A nanobody against an ArsR-type helix-turn-helix protein

The target is an HTH arsR-type domain-containing protein from Bacillota: MDNKPNKEQIIDIFRQCIPFFNVLADENRQNIIMLLAEEEEGLNVNKITEGISLSRPAISHHLKILKQAGFVGIKKVGTENFYFLTLKSPIEKIKLLMSFIEGTCHFR

The starting binder is a nanobody: EVQLVESGGGLVQAGGSLRLFCAASGFTFSDSHTAWLRQAPGKRREWVALILTDGSTFYADSVKDRFTISRDNAKNTVSLQMNSLKPEDTAIYFCARIDSGGKQLWGQGTQVTVSS

Backbone model:
């Protein structure tokens, strides 16, 4: 039995993924993500500032956006906040969307 | 062979609550994405909620904040807690495994009837 998702499910899932695409569209946030991808234990803001040509307040602003969208987590080590990637959930959601699109739509 | 069996349906008054359960054979819920779907008489089957392998979730707007999908890995079950039920929630509810191609393979379903 061919039980493909209908178009309404696909579009609803797609719309729920739009925040992930909006977060990823910013070059500064892309650079922060790539920097954090190199460090499993995470980085504090000082270390991120060393790798990104932005002011410390601008980097903190981008980290807040990334955290609110679920792309980064925060853990406190002593008096410092360390930021680390939590990409698995957003990526799994995007992958589900892509599998629905591929399974329903004809590509050329 | 993959099989899914839904249970927990019944008759409930509007504003009430109900919890549905899904048991599986032939696979482990922690290894696949799972959906709840529903179909009212004379209407198209619509999606309700999904839980992904990592435990993250999606909800249809019509049920958001009222329904909760969850997975118990120790019991290999998925459930749907339905609160603040409305007559328009009346439907046969299906539990579905989502395969790698995005197809949703569901069981026989369980009837939920919400009276006004």
């Amino acid at each position: 039995m061919d039980n493909k998702p209908n178009k309404e499910q696909i579009i609803d899932i797609f719309r729920q993924c739009i925040p992930f695409f909006n977060v990823l569209a910013d070059e500064n946030r892309q650079n922060i993500i790539m920097l954090l991808a190199e460090e499993e234990e995470g980085l504090n803001v000082n270390k991120i500032t060393e790798g990104i040509s932005l002011s410390r307040p601008a980097i903190s602003h981008h980290l807040k956006i990334l955290k609110q969208a679920g792309f980064v987590g925060i853990k406190k080590v002593g008096t410092e906040n360390f930021y680390f990637l939590t990409l698995k959930s957003p990526i799994e959601k995007i992958k589900l969307l892509m599998s629905f699109i591929e399974g329903t739509c004809h590509f050329r | 062979e993959v099989q899914l069996v839904e249970s927990g349906g019944g008759l409930v008054q509007a504003g009430g609550s109900l919890r549905l359960f899904c048991a599986a054979s032939g696979f482990t819920f922690s290894d696949s994405h799972t959906a709840w779907l529903r179909q009212a008489p004379g209407k198209r089957r619509e999606w309700v909620a999904l839980i992904l392998t990592d435990g993250s979730t999606f909800y249809a707007d019509s049920v958001k904040d009222r329904f909760t999908i969850s997975r118990d890995n120790a019991k290999n079950t998925v459930s749907l807690q339905m609160n603040s039920l409305k007559p328009e929630d009346t439907a046969i509810y299906f539990c579905a495994r989502i395969d790698s191609g995005g197809k949703q393979l569901w069981g026989q379903g369980t009837q939920v009837t919400v009276s006004s």

The site comprises the target's N-terminal loop and two helical stretches, Glu8 to Cys17 and Ser89 to Gly103, where nonpolar Ile13, Leu96 and Phe100 lie among polar and charged residues. The binder's CDR2 rests against the helices, CDR3 reaches both Phe100 and the loop, and framework Trp47 covers target Gln9, Asp12 and Ile13.

Every structure and binding outcome here is computed, and none is measured. Numbering is sequential along each chain and follows no antibody scheme. All mutations are in the binder, and each variant is compared with the parent, the best design so far.

1. The mutation p.Leu105His changes a CDR3 leucine that has no steady contact with the target. Predicted binding after it is stronger, and this variant becomes the parent. His105 grazes target Asn3, while binder Asp54 eases off target Lys88. A polar ring may suit the polar N-terminal loop, though so light a contact explains little.

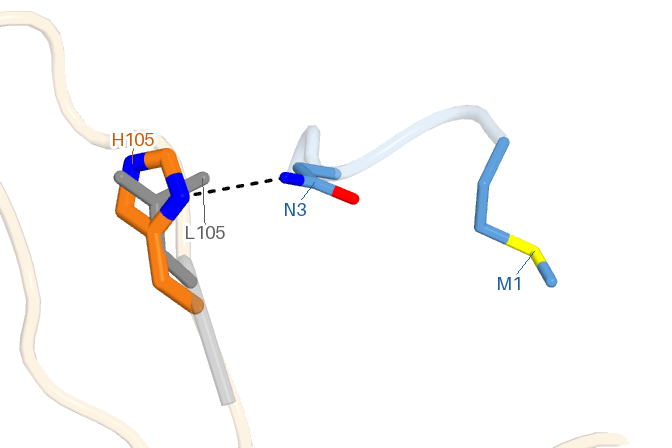
The p.Leu105His site with target Met1 and Asn3, showing the old side chain in gray, the new in orange and target residues in blue. Dashes in these pictures mark polar contacts in a single prediction; the description keeps to bonds found in a majority of the models.

2. In CDR2, p.Phe58Tyr adds a hydroxyl to a ring nestled among target Ile13, Gln16, Cys17, Lys93 and Leu96. If it is made, the binder is expected to bind far worse. No reliable pose emerges. Probably this snug, largely nonpolar niche between the helices cannot accommodate the hydroxyl.

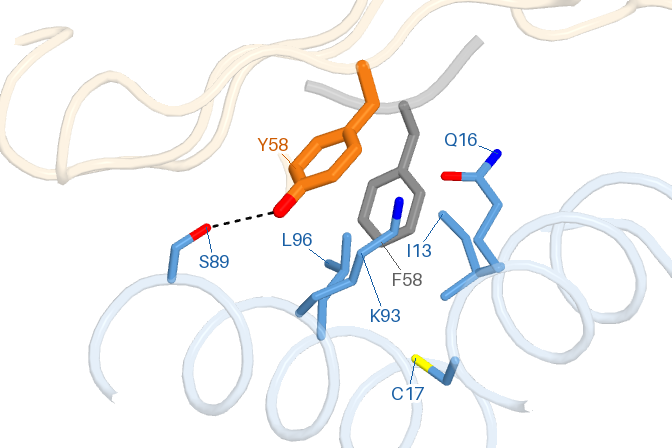
The p.Phe58Tyr site with target Ile13, Gln16, Cys17, Lys93 and Leu96.

3. The mutation p.Asp54Ser removes a CDR2 carboxylate that only brushes target Lys88, Ser89 and Glu92. Basically, it pushes predicted binding downward. Ser54 lies against Lys88, and both it and binder Thr53 hydrogen-bond to Glu92, but binder Leu52 loses target Leu96. That lost hydrophobic packing may outweigh the new bonds.

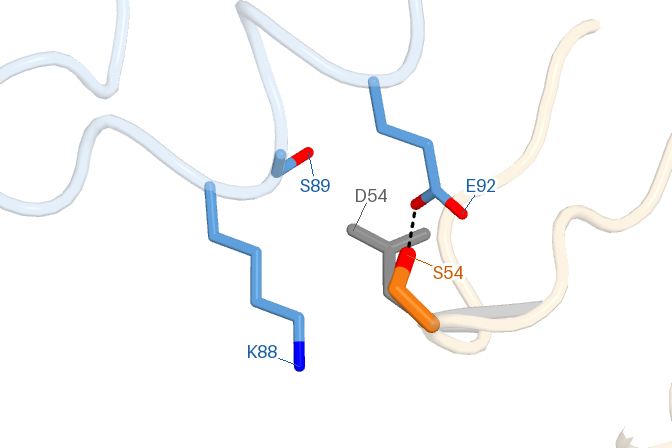
The p.Asp54Ser site with target Lys88, Ser89 and Glu92.

4. This variant pairs p.Leu50Gly in CDR2 with p.Gly102Thr in CDR3. In the parent, Leu50 leans on target Phe100, and Gly102 skims Pro5, Ser99 and Phe100. Here's what the pair does: it sharply lowers predicted affinity. The binder cannot be placed with confidence. A cavity at 50 or crowding at 102 could be responsible.

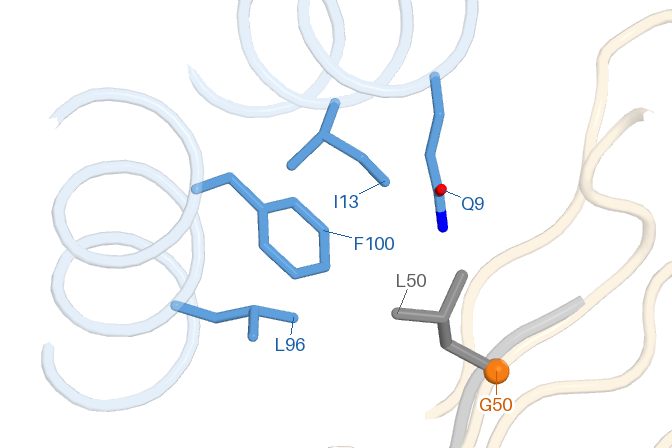
The p.Leu50Gly mutation overlaid on the parent's pose, with target Gln9, Ile13, Leu96 and Phe100.

5. Both p.Leu52Asp and p.Tyr59Ser fall in CDR2, where Leu52 sits against target Glu92, Lys93 and Leu96, and Tyr59 has a backbone hydrogen bond with Gln16. Owing to these mutations, the modelled complex weakens greatly and its geometry becomes uncertain. I suspect the carboxylate placed beside Glu92 and Leu96, but neither change is tested alone.

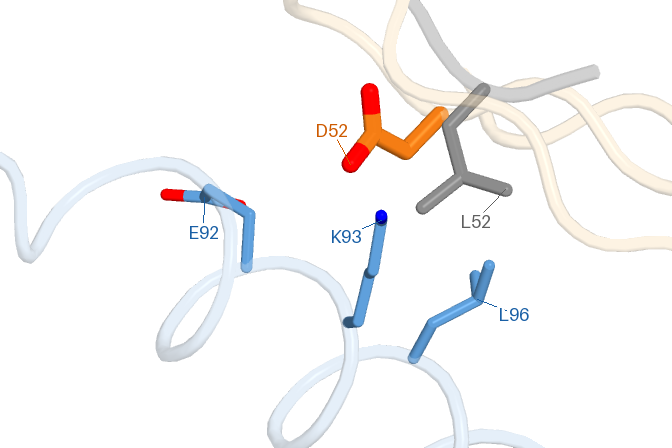
The p.Leu52Asp site with target Glu92, Lys93 and Leu96.

6. Here p.Asp54Ser comes with p.Ser56Asn. Both CDR2 residues touch the target lightly, Asp54 at Lys88, Ser89 and Glu92, and Ser56 at Ser89 and Lys93. Computed binding after the pair is much weaker, with no dependable pose. Ser54 alone costs less, so the larger asparagine probably adds to the damage.

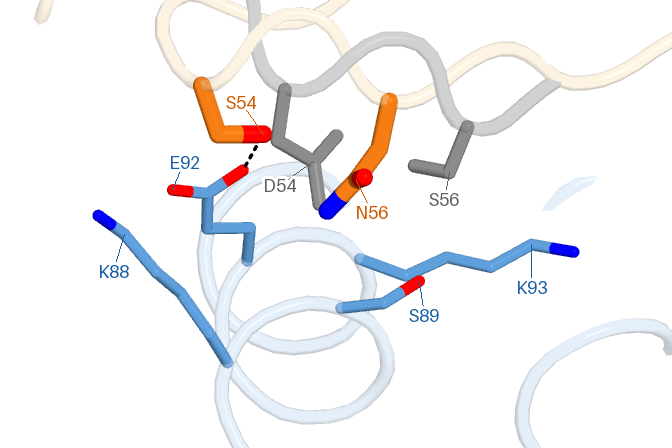
The p.Asp54Ser and p.Ser56Asn sites with target Lys88, Ser89, Glu92 and Lys93.

7. With p.Leu50Gln, an amide replaces the CDR2 leucine that meets target Phe100. If this change is made, the binder is predicted to bind much worse. Its placement is unresolved. Glutamine keeps roughly the bulk of leucine, which suggests that nonpolar character matters here.

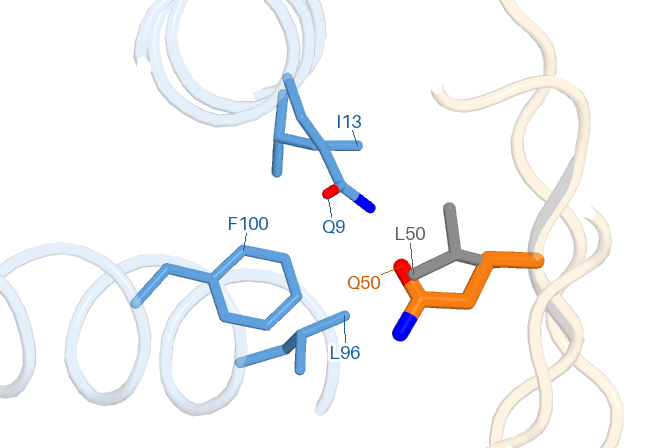
The p.Leu50Gln mutation overlaid on the parent's pose, with target Gln9, Ile13, Leu96 and Phe100.

8. In CDR3, p.Ser100Lys puts a long, positive side chain where serine just reaches target Ser99. It pushes computed binding steeply downward. Lysine makes the same faint contact, so the contacts do not explain the loss.

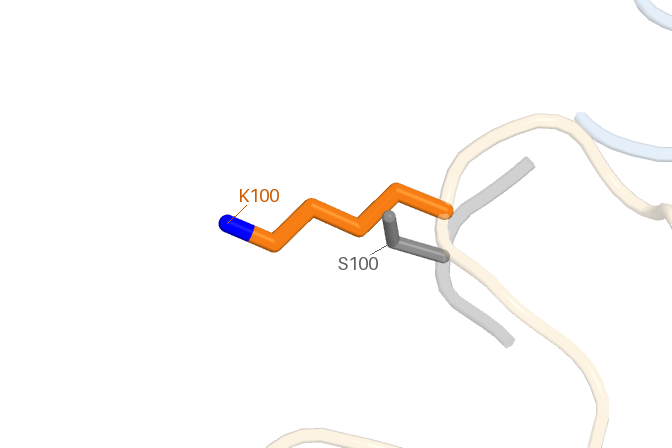
The p.Ser100Lys site, with no target residue near enough to draw.

9. The mutation p.Lys103Ser shortens a CDR3 lysine that lies along target Asn3. What it does is lower predicted affinity a great deal, leaving no convincing pose. Serine is probably too short to support the target's N-terminal loop as lysine does.

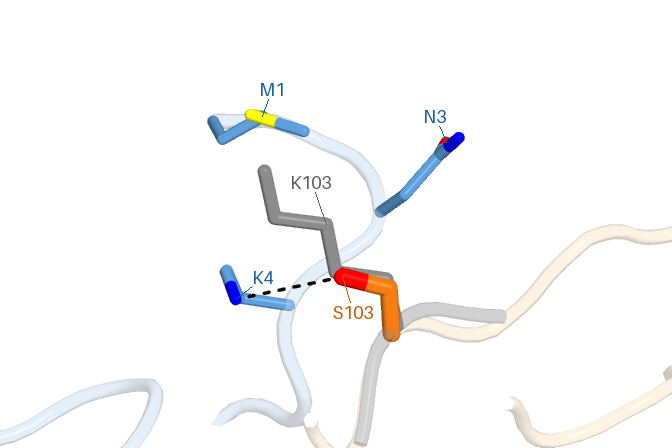
The p.Lys103Ser site with target Met1, Asn3 and Lys4.

10. With p.Asp54Tyr, an aromatic ring replaces the CDR2 aspartate at the fringe of target Lys88, Ser89 and Glu92. Owing to it, the modelled complex strengthens, and this variant becomes the parent. Tyr54 packs against Lys88 and Glu92 and has a backbone hydrogen bond with Glu92, which also gains bonds to binder Thr53 and Ser56. Serine removes the charge too yet fares worse, so the benefit probably comes from the ring adding packing while Leu52 keeps its own.

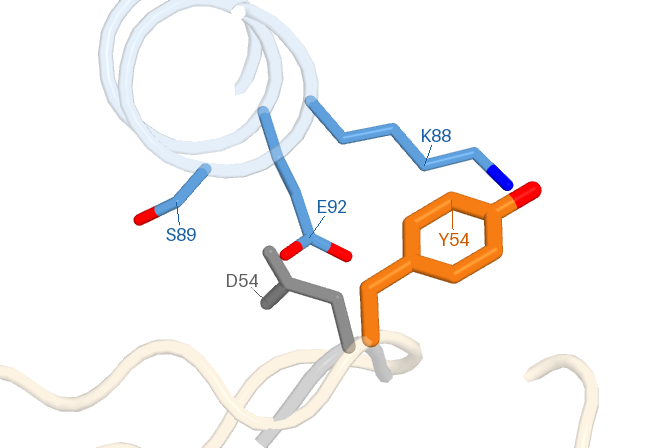
The p.Asp54Tyr site with target Lys88, Ser89 and Glu92.

11. The mutation p.Leu52Ile swaps in an isomer of the CDR2 leucine resting on target Glu92, Lys93 and Leu96. Predicted binding afterward is far weaker, and no trustworthy complex results. Hydrophobicity hardly changes, so shape is the likely cause: isoleucine branches nearer the backbone and may not fit.

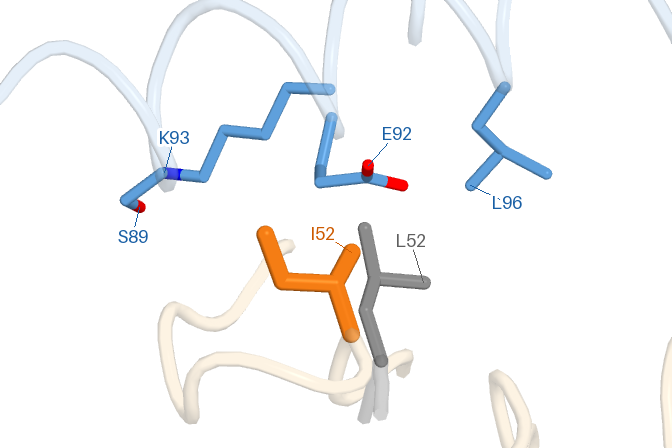
The p.Leu52Ile site with target Ser89, Glu92, Lys93 and Leu96.

12. Next, p.Tyr54Trp enlarges the CDR2 ring lying against target Lys88 and Glu92. If it is made, the binder is expected to bind far worse. The pose is uncertain, but the indole may be too broad for the space tyrosine fills. Aromatic character alone seems insufficient.

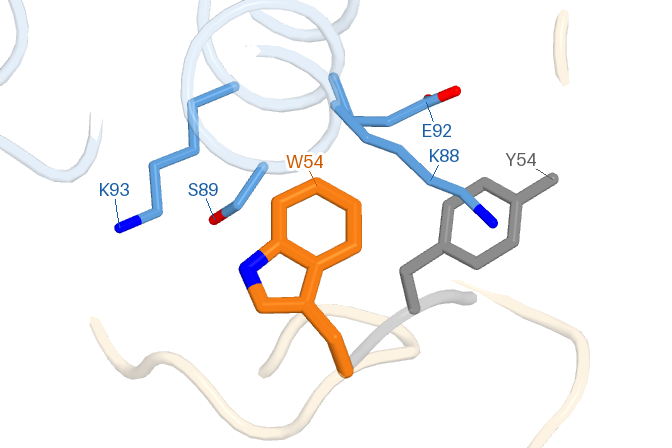
The p.Tyr54Trp site with target Lys88, Ser89, Glu92 and Lys93.

13. This variant combines p.His33Arg in CDR1 with p.Thr57Leu in CDR2. His33 contacts target Glu92, and Thr57 has a backbone hydrogen bond with Lys93. Together the mutations push predicted binding upward, and both are carried forward. Arg33 lies across target Leu96 and hydrogen-bonds to Ser99, while Leu57 keeps the backbone bond. Binder Ser56 engages Glu92 more closely and Ile98 picks up Leu96, though Leu50 leaves Phe100 and Thr53 loses its side-chain bond to Glu92. Arginine's reach is a plausible explanation, but the two contributions cannot be separated.

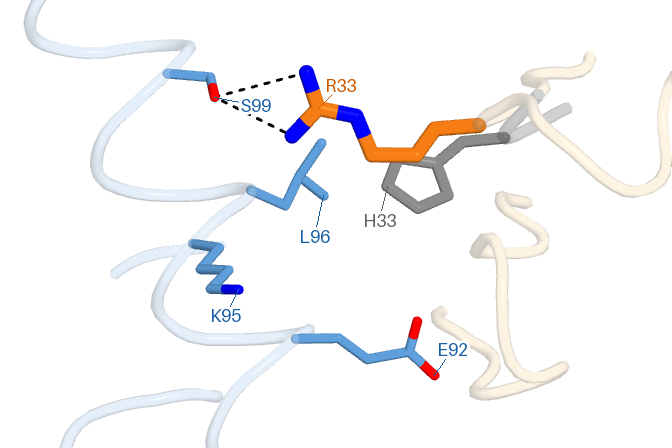
The p.His33Arg site with target Glu92, Lys95, Leu96 and Ser99.

14. In CDR2, p.Ser56His comes with p.Tyr59Arg. Ser56 now hydrogen-bonds to target Ser89 and Glu92 and tucks against Glu92 and Lys93, while Tyr59 retains its backbone bond with Gln16. Here's what the pair does: it greatly lowers computed affinity. No clear binding mode remains. Histidine may crowd the serine's close-fitting site, although the arginine could also be to blame.

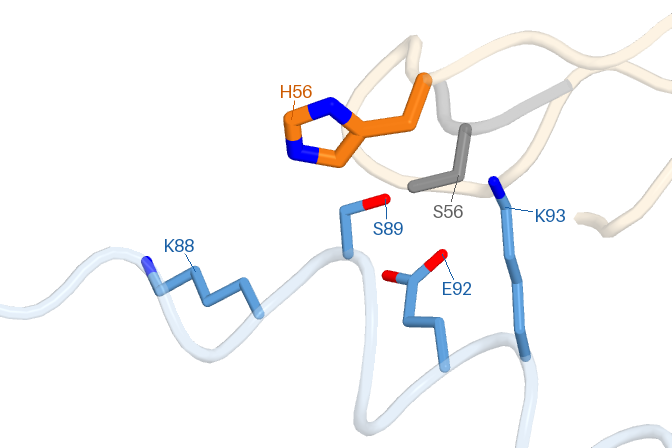
The p.Ser56His site with target Lys88, Ser89, Glu92 and Lys93.

15. The mutation p.Leu52Pro returns to the CDR2 leucine against target Glu92, Lys93 and Leu96. Owing to it, the predicted complex weakens severely, with no settled pose. Proline shortens the side chain and constrains the backbone, so it probably cannot reproduce leucine's fit either.

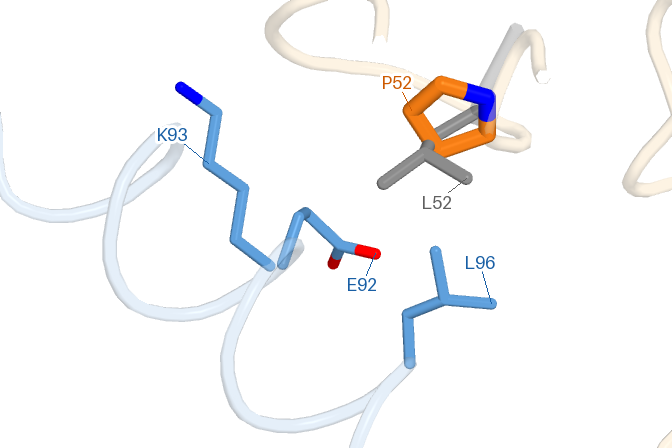
The p.Leu52Pro site with target Glu92, Lys93 and Leu96.

16. Here p.Ser56Lys replaces the CDR2 serine bonded to target Ser89 and Glu92, and p.Lys103Asn replaces the CDR3 lysine beside target Asn3. Modelled binding after both is much weaker, and the binder's position is unreliable. Lysine might pair with Glu92 in principle, but it may be too long for this spot. Shortening residue 103, already costly with serine, could equally explain the result.

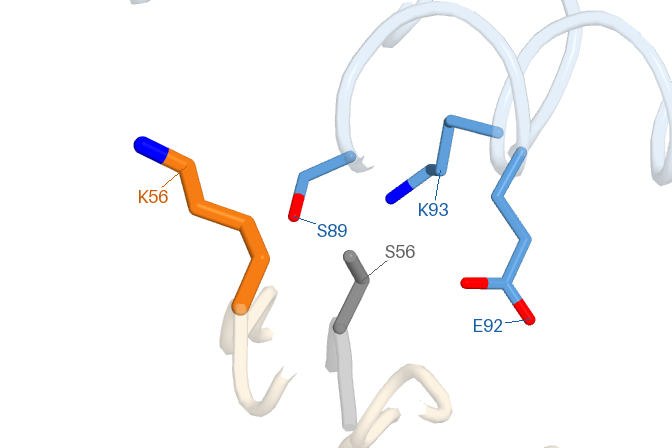
The p.Ser56Lys site with target Ser89, Glu92 and Lys93.

17. Both p.Ile98Ser and p.Gly101Ala lie in CDR3, where Ile98 covers target Leu96 and Phe100, and Gly101 brushes Ser99 and Gly103. If they are made, the binder is predicted to bind far worse. No credible pose is found. Lost hydrophobic packing is a likely cause, though alanine may also restrict the loop.

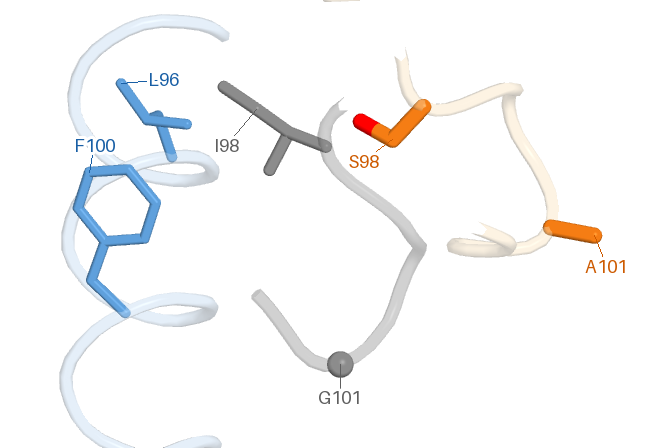
The p.Ile98Ser and p.Gly101Ala mutations overlaid on the parent's pose, with target Leu96 and Phe100.

The best design is variant 13, carrying p.His33Arg, p.Asp54Tyr, p.Thr57Leu and p.Leu105His: EVQLVESGGGLVQAGGSLRLFCAASGFTFSDSRTAWLRQAPGKRREWVALILTYGSLFYADSVKDRFTISRDNAKNTVSLQMNSLKPEDTAIYFCARIDSGGKQHWGQGTQVTVSS

It is predicted to bind far better than the starting nanobody, and its interface is modelled with confidence.

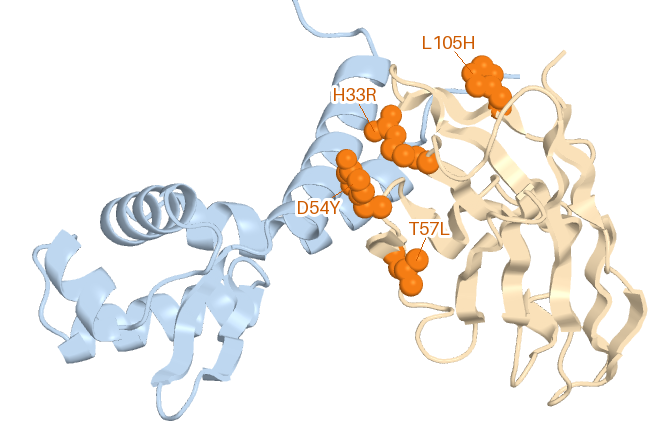
The final complex, with the target pale blue, the binder pale orange and side chains that differ from the start as orange spheres.

Against this target, the predictions favor a closely fitted nonpolar center: binder Phe58 between the helices, Leu52 against target Glu92, Lys93 and Leu96, and Ile98 over Leu96 and Phe100. Leucine is also preferred at 50, although its direct contact does not persist. Around target Glu92, they favor tyrosine at 54 and apparently a small hydrogen-bonding serine at 56. Arg33, reaching target Ser99, is favored in combination with Leu57.

At the N-terminal loop, the favored design surrounds target Asn3 with a long Lys103, hydrogen-bonding Gln104 and His105, and aromatic Trp106. The framework adds Trp47's packing, a backbone bond between Arg45 and target Asn6, and a salt bridge from Arg44 to target Glu8, none of them probed by mutation.

The predictions argue against adding polarity at 50 or 58, reshaping Leu52, putting serine or tryptophan at 54, placing lysine at 100 and shortening Lys103. Enlarging Ser56 and replacing Tyr59 or Ile98 also look unfavorable, though only paired mutations test them. Even conservative swaps in the center carry large predicted costs, and extra hydrogen bonds do not guarantee a gain.